The target was the bacterial integration host factor-like helix-two turn-helix domain-containing protein.

Target sequence: MALPTLTPEQRAEALAKAAEARKARSELLANIKAGKESIEAVLNRAKEDKTVGKTKVTQLLKAVPGLGQVKVAALMEQAGIDPDRRAAGLGDRQREALINALK

Starting nanobody, numbered sequentially along the chain: QVQLVESGGGLVQAGGSLRLSCAASGSIGGFLAMGWYRQAPGKQRELVAVITSRGTPYYADSVEGRSTISSDNAKNTVYLQLSSLKPEDTAVYYCNALELNYGYPGGFLDYWGQGTQVTVSS

In silico complex, binder last:
């Protein structure tokens, strides 16, 4: 059985929705980088904010000034967090460990 | 108080190998990670390799497949074996140790060694 082909209208809508999601994530990361939002505030809303919740923890942490790949990797290992974990999937202890290290 | 002592640098022919060592002293709690960065003339300091306290290595693309980082956590010592050296690997290699330090922006404190020169002749 072949997968259904999207109509031109469905394809356009899917592209627009994808573009909006990319923009929202880009703005989130830019706000963290600029210091407009603390990493604590961002991580604490991960289960309620779809843009935050769907973002990889590594990507959020790398947006924090002074955190490169090495610091992010070492911190996530200490907190017991898989490299592919998305923010909505953080347990309370894992989230607190990240916040306490970065506060 | 924390001191990092590098050794093993020097002059080597292209295609050759070197083993760098770095021993840390003065830290009671151990480090989150240790590794090496390098800085070539006119360039910014860049990551070479790092190993976490749990033994997980990370390598820059430029040395992956040609380097092996390892650690002896009991001695707070990290080793970097570089092979198939190229003139582009010529740089000062700096040992780095990473400590978690609440109260600094980002929660980290980096310690750096004085550097050891690696020169790869063609």

Every structure and outcome described here came from a model's prediction, and none was measured in an experiment.

Our first trial combined A33E, Y102G and Y104G, and after these mutations the predicted affinity was far lower. In the starting design, our reference, Tyr102 of CDR3 had rested against target Asn100 and Ala101, while Ala33 of CDR1 grazed target Ala74 and Tyr104 grazed target Lys103. The variant could not be placed reliably. It had lost two aromatic rings and gained a charge beside a small nonpolar residue, but we could not separate those effects.

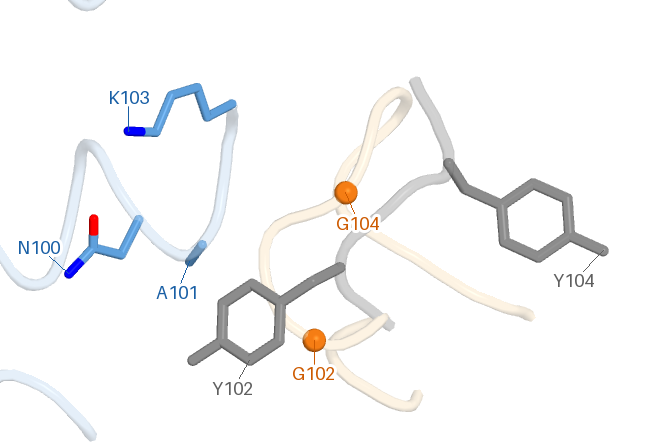
Y102G and Y104G, laid onto the reference pose near target Asn100, Ala101 and Lys103, with old side chains gray, new ones orange and target residues blue. Dashes in these pictures mark polar contacts in a single prediction; the description keeps to bonds found in a majority of the models.

As a variant of the reference, T56K with F108Y was predicted to be a much weaker binder. Thr56 of CDR2 had hydrogen-bonded to target Glu77, and Phe108 of CDR3 had nestled against target Leu67, Lys71 and Leu75. No dependable pose emerged. Lysine may have been too long to replace that short hydrogen bond, or tyrosine's hydroxyl may have been unwelcome among the leucines.

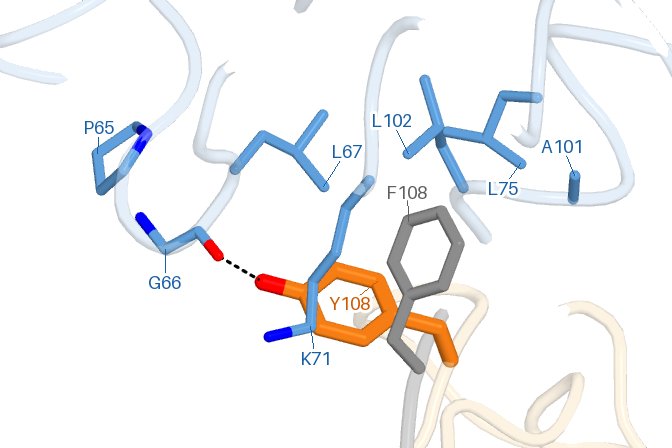
F108Y, with surrounding target residues including Leu67, Lys71 and Leu75.

With the same baseline, L98G, G106E and G107A together sharply lowered the computed affinity. All three lay in CDR3. Leu98 had leaned on target Lys71, both glycines had brushed target Ala101, and Gly106 had also skimmed target Leu102. The variant's position was uncertain. Removing the leucine could have left a gap, and replacing the glycines could have crowded or strained the loop.

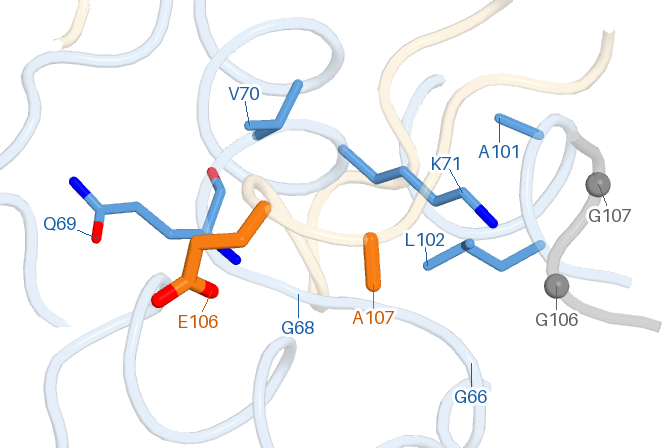
G106E and G107A, laid onto the reference pose, with target residues including Lys71, Ala101 and Leu102.

For L32Y, A33R and T52S, the model reported severely impaired binding. Leu32 of CDR1 had covered target Ala74 and Gln78, with Ala33 just reaching the same alanine. Thr52 of CDR2 had touched target Ala74 and Glu77 and hydrogen-bonded to the latter. With no trustworthy pose, we could only suspect that the bulkier residues crowded the target helix or that threonine's methyl group was missed.

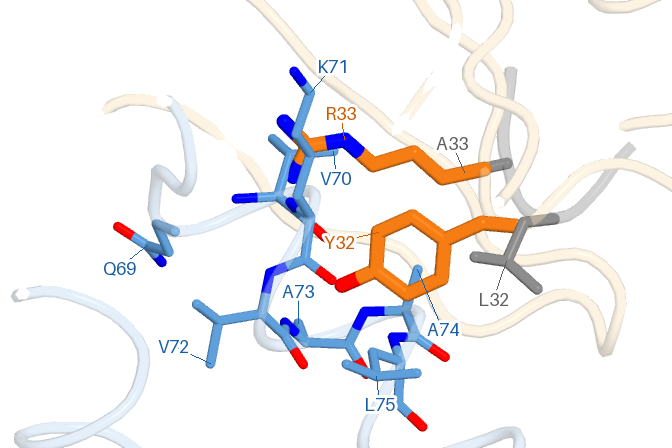
L32Y and A33R, laid onto the reference pose beside target Gln69 through Leu75.

After R54Y and Y102I, the expected affinity was lower. Arg54 of CDR2 had lain along target Glu77, and Tyr102 against target Asn100 and Ala101. The model did not settle on a pose. Losing a positive charge next to a glutamate was a plausible cost, although this pair did not isolate it.

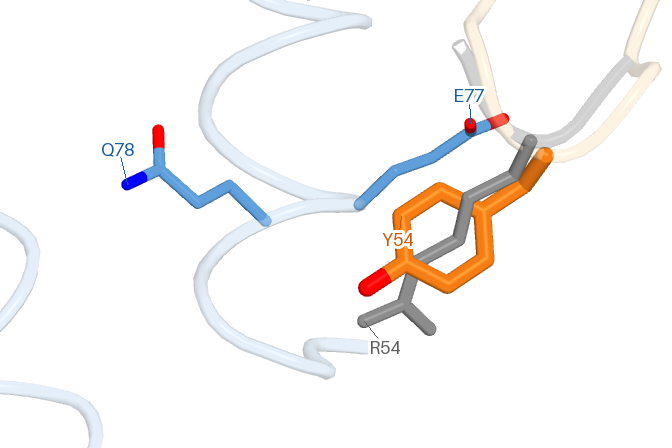
R54Y, with target Glu77 and Gln78.

The next trial, T52A alone, gave what was predicted to be a far weaker binder than the reference. Alanine lacks the hydroxyl with which Thr52 had bonded to target Glu77, and offers less surface to target Ala74. No reliable pose remained, which suggested that CDR2, as it then stood, depended on this threonine to hold the glutamate.

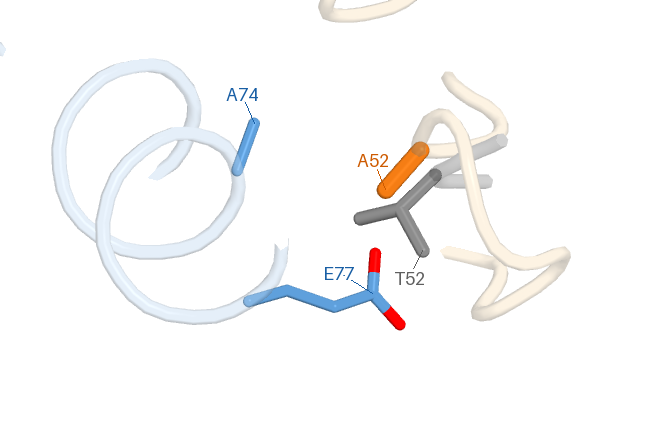
T52A, with target Ala74 and Glu77.

Against the starting design, G30R with P57L raised the predicted affinity. Neither position 30 in CDR1 nor position 57 in CDR2 touched the target consistently, before or after, so the contacts did not explain the gain. Replacing glycine and proline changes the shapes a backbone can adopt, and the effect may have been indirect. Both mutations were carried forward in the new reference.

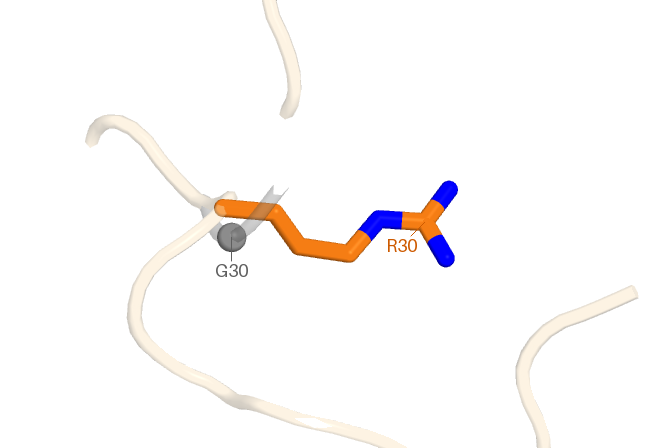
G30R, with no target residue close enough to be drawn.

For Y58I, the model indicated improved binding. Tyr58 of CDR2 had sat against target Ala73, whereas isoleucine met target Gln69 and Val70. A compact, branched hydrocarbon is a natural partner for valine, and it probably fitted this end of the helix better than the ring had. Ile58 joined the reference.

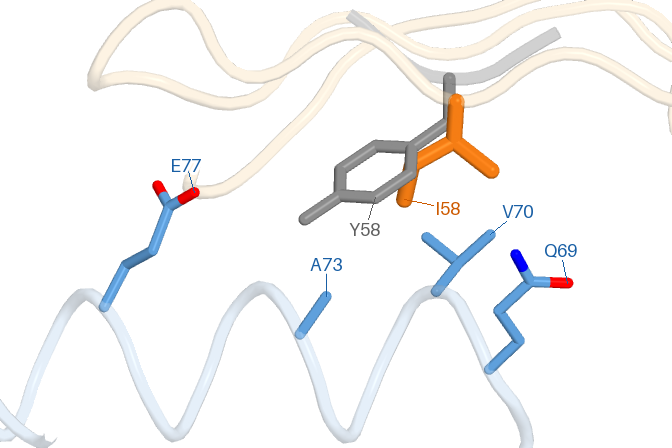
Y58I, with target Gln69, Val70, Ala73 and Glu77.

After I58E, the computed affinity was much lower. Where isoleucine had met target Gln69 and Val70, glutamate yielded no credible pose. Tyrosine and isoleucine had both offered nonpolar surface here, so the likely problem was a charge that would have to shed water against a greasy patch. We kept the isoleucine.

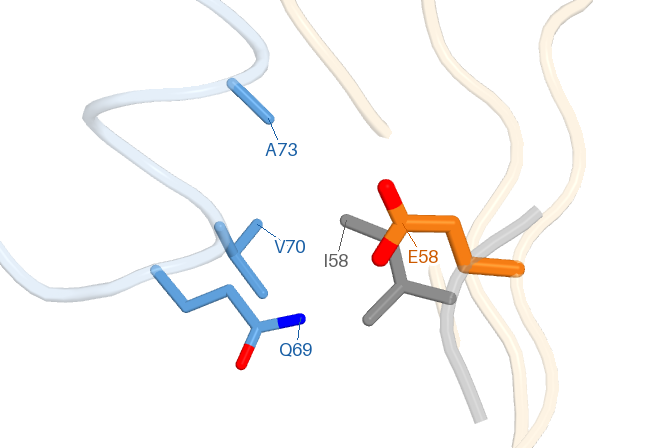
I58E, with target Gln69, Val70 and Ala73.

As a variant of the reference, Y102W was predicted to be about as effective a binder. Tryptophan gave up the tyrosine's contacts with target Asn100 and Ala101 and made only glancing contact with target Gln78. That such a shift mattered so little suggested that this position contributed modestly. Tyr102 stayed.

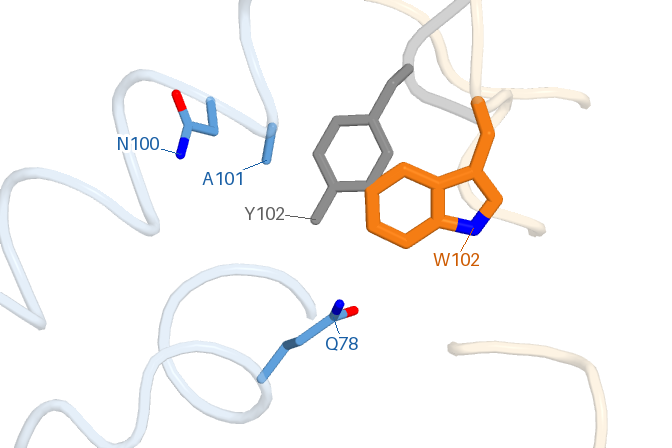
Y102W, with target Gln78, Asn100 and Ala101.

Relative to the reference, L98D with G107F greatly lowered the modelled affinity. Leu98 had pressed against target Lys71, and Gly107 had just reached target Ala101. The variant could not be positioned with confidence. Aspartate removed nonpolar surface, while phenylalanine put a large ring where there had been no side chain, and either could have disrupted the fit.

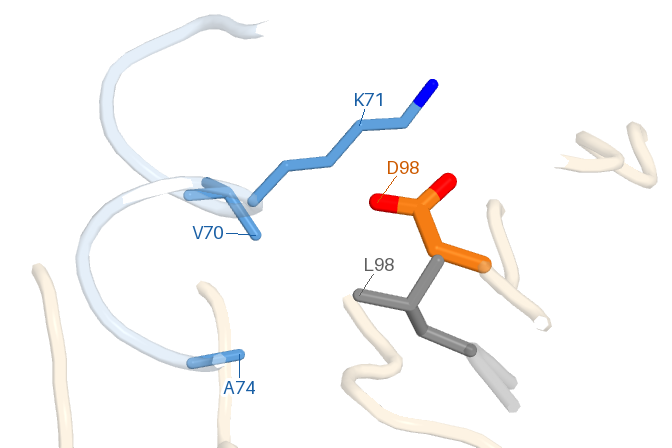
L98D, with target Val70, Lys71 and Ala74.

For T52A, S53R and F108L together, the prediction was improved binding. Ala52 lost the threonine's hydrogen bond and only grazed target Glu77. But where Ser53 had made no lasting contact, Arg53 hydrogen-bonded to target Gln78 and, through its backbone, to target Glu77. The backbones of binder Arg54, Gly55 and Thr56 gained bonds to that glutamate too. Leu108 kept the contacts with target Lys71 and Leu75 but not Leu67, and binder Ile58 let go of target Gln69.

Backbone amides can cradle a carboxylate, and that arrangement may explain why T52A, so costly on its own earlier, was now tolerated. No single mutation could be credited, and all three entered the reference.

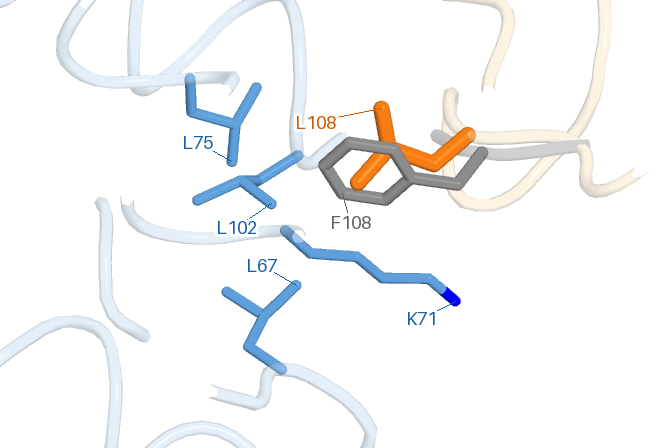
F108L, with target Leu67, Lys71, Leu75 and Leu102.

After R54N and L98E, the predicted affinity was far lower. Arg54 had both lain against target Glu77 and bonded to it through the backbone, while Leu98 had supported target Lys71. No convincing pose was found. Both replacements were polar, and together they made the binder more negative, but we could not apportion the loss from this trial.

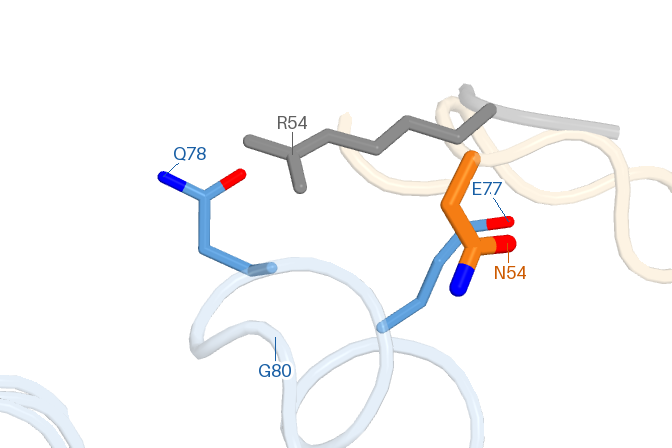
R54N, laid onto the reference pose near target Glu77, Gln78 and Gly80.

The G55I variant of the reference was modelled as a much weaker binder. Gly55 had bonded to target Glu77 through its backbone, and isoleucine made no sustained contact at all. The damage spread: binder Thr56 lost its backbone bond to the glutamate, Arg54 no longer lay against it, and Ile58 left target Val70. The CDR2 turn probably needed a conformation that is easy for glycine and difficult for a branched residue.

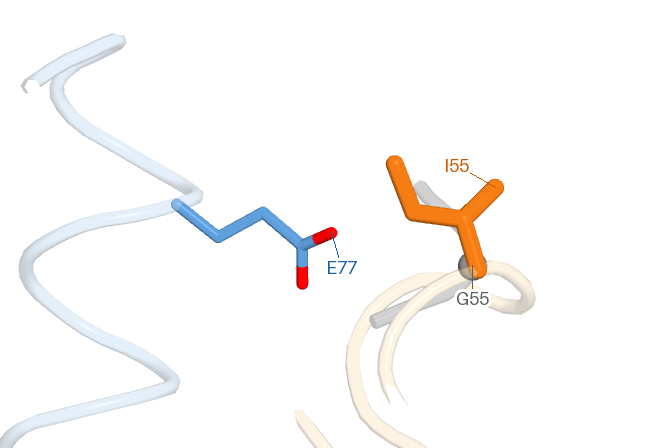
G55I, with target Glu77.

With the reference as baseline, R54N by itself steeply lowered the expected affinity, and the pose was again uncertain. Asparagine could in principle still offer a backbone bond to target Glu77, so the loss pointed to arginine's side chain, with its long reach and complementary charge. That reading also fitted the earlier decline in the variant containing R54Y.

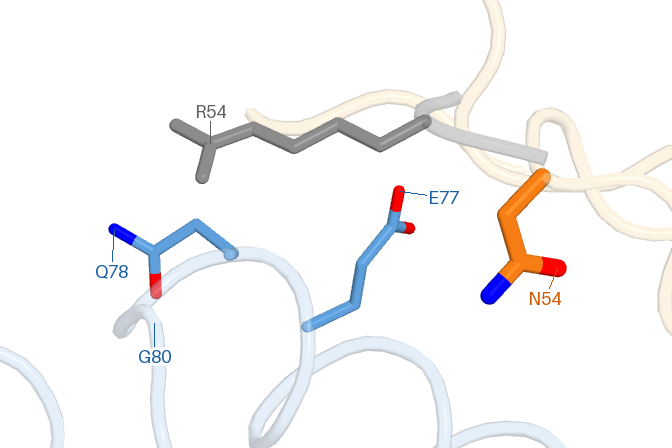
R54N, with target Glu77, Gln78 and Gly80.

For L98D alone, the model predicted heavily impaired binding. Leucine's contact with target Lys71 gave way to no well-defined pose. An acid beside a lysine might look attractive, but much of lysine is hydrocarbon, and binder Asp110 already paired with its charge. Leu98 probably served to cover that nonpolar stem, consistent with the poor results of every variant carrying glycine, aspartate or glutamate here.

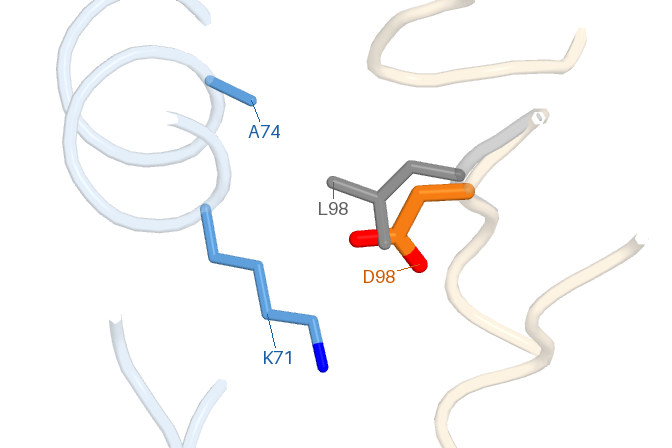
L98D, laid onto the reference pose near target Lys71 and Ala74.

After Y102K, the computed affinity was about the same. Tyr102, which by then rested only on target Asn100, gave way to a lysine with no persistent contact, and binder Leu32 slipped off target Ala74. As with tryptophan, the tyrosine's contacts appeared dispensable, and the reference stayed unchanged.

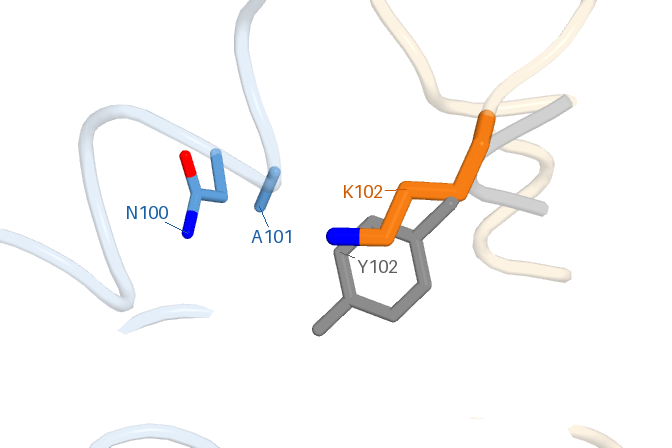
Y102K, with target Asn100 and Ala101.

The best design overall therefore carried G30R, T52A, S53R, P57L, Y58I and F108L. It was predicted to bind far better than the starting nanobody, with moderate confidence in the modelled interface.

Its sequence was: QVQLVESGGGLVQAGGSLRLSCAASGSIGRFLAMGWYRQAPGKQRELVAVIARRGTLIYADSVEGRSTISSDNAKNTVYLQLSSLKPEDTAVYYCNALELNYGYPGGLLDYWGQGTQVTVSS

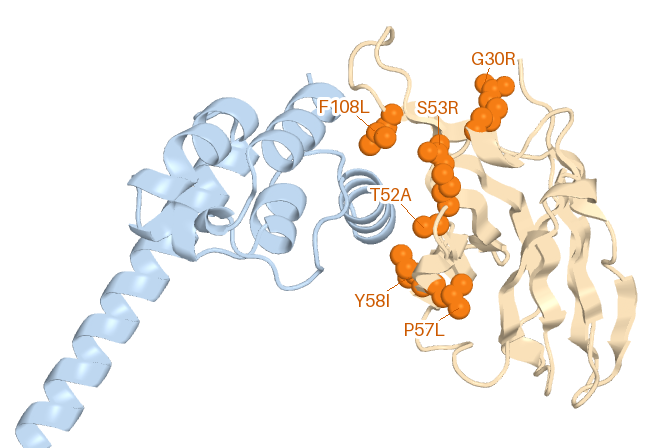
The whole final complex, with the target pale blue, the binder pale orange and side chains that differ from the start as orange spheres.

So what did this target want from a binder? The predictions favored, first, a CDR2 turn that wrapped target Glu77 in backbone hydrogen bonds from binder positions 53 to 56. That went with a long, positive arginine at 54, a glycine at 55, and a threonine at 56 whose side chain also bonded to the glutamate. Arg53 reached target Gln78. Alanine at 52 was favored only in the design that had this backbone arrangement.

They also favored nonpolar cover along the target helix. Binder Ile58, Val50 and framework Leu47 gathered around target Val70, and binder Leu32 lay over target Ala74 and Gln78. Binder Leu98 and Leu108 met target Lys71, with Leu108 also reaching target Leu75, while binder Asp110 supplied the salt bridge to the lysine. Farther along, binder Leu100 touched target Ala101, and Gly106 made a backbone-to-backbone bond with target Lys103, although neither was tested alone. Position 102 was forgiving, accepting tryptophan or lysine with little predicted change.

The predictions argued against acids at binder positions 58 and 98, a bulky branched residue at 55, shortening Arg54 to a neutral asparagine, and removing the hydroxyl at 52 without another way to hold target Glu77.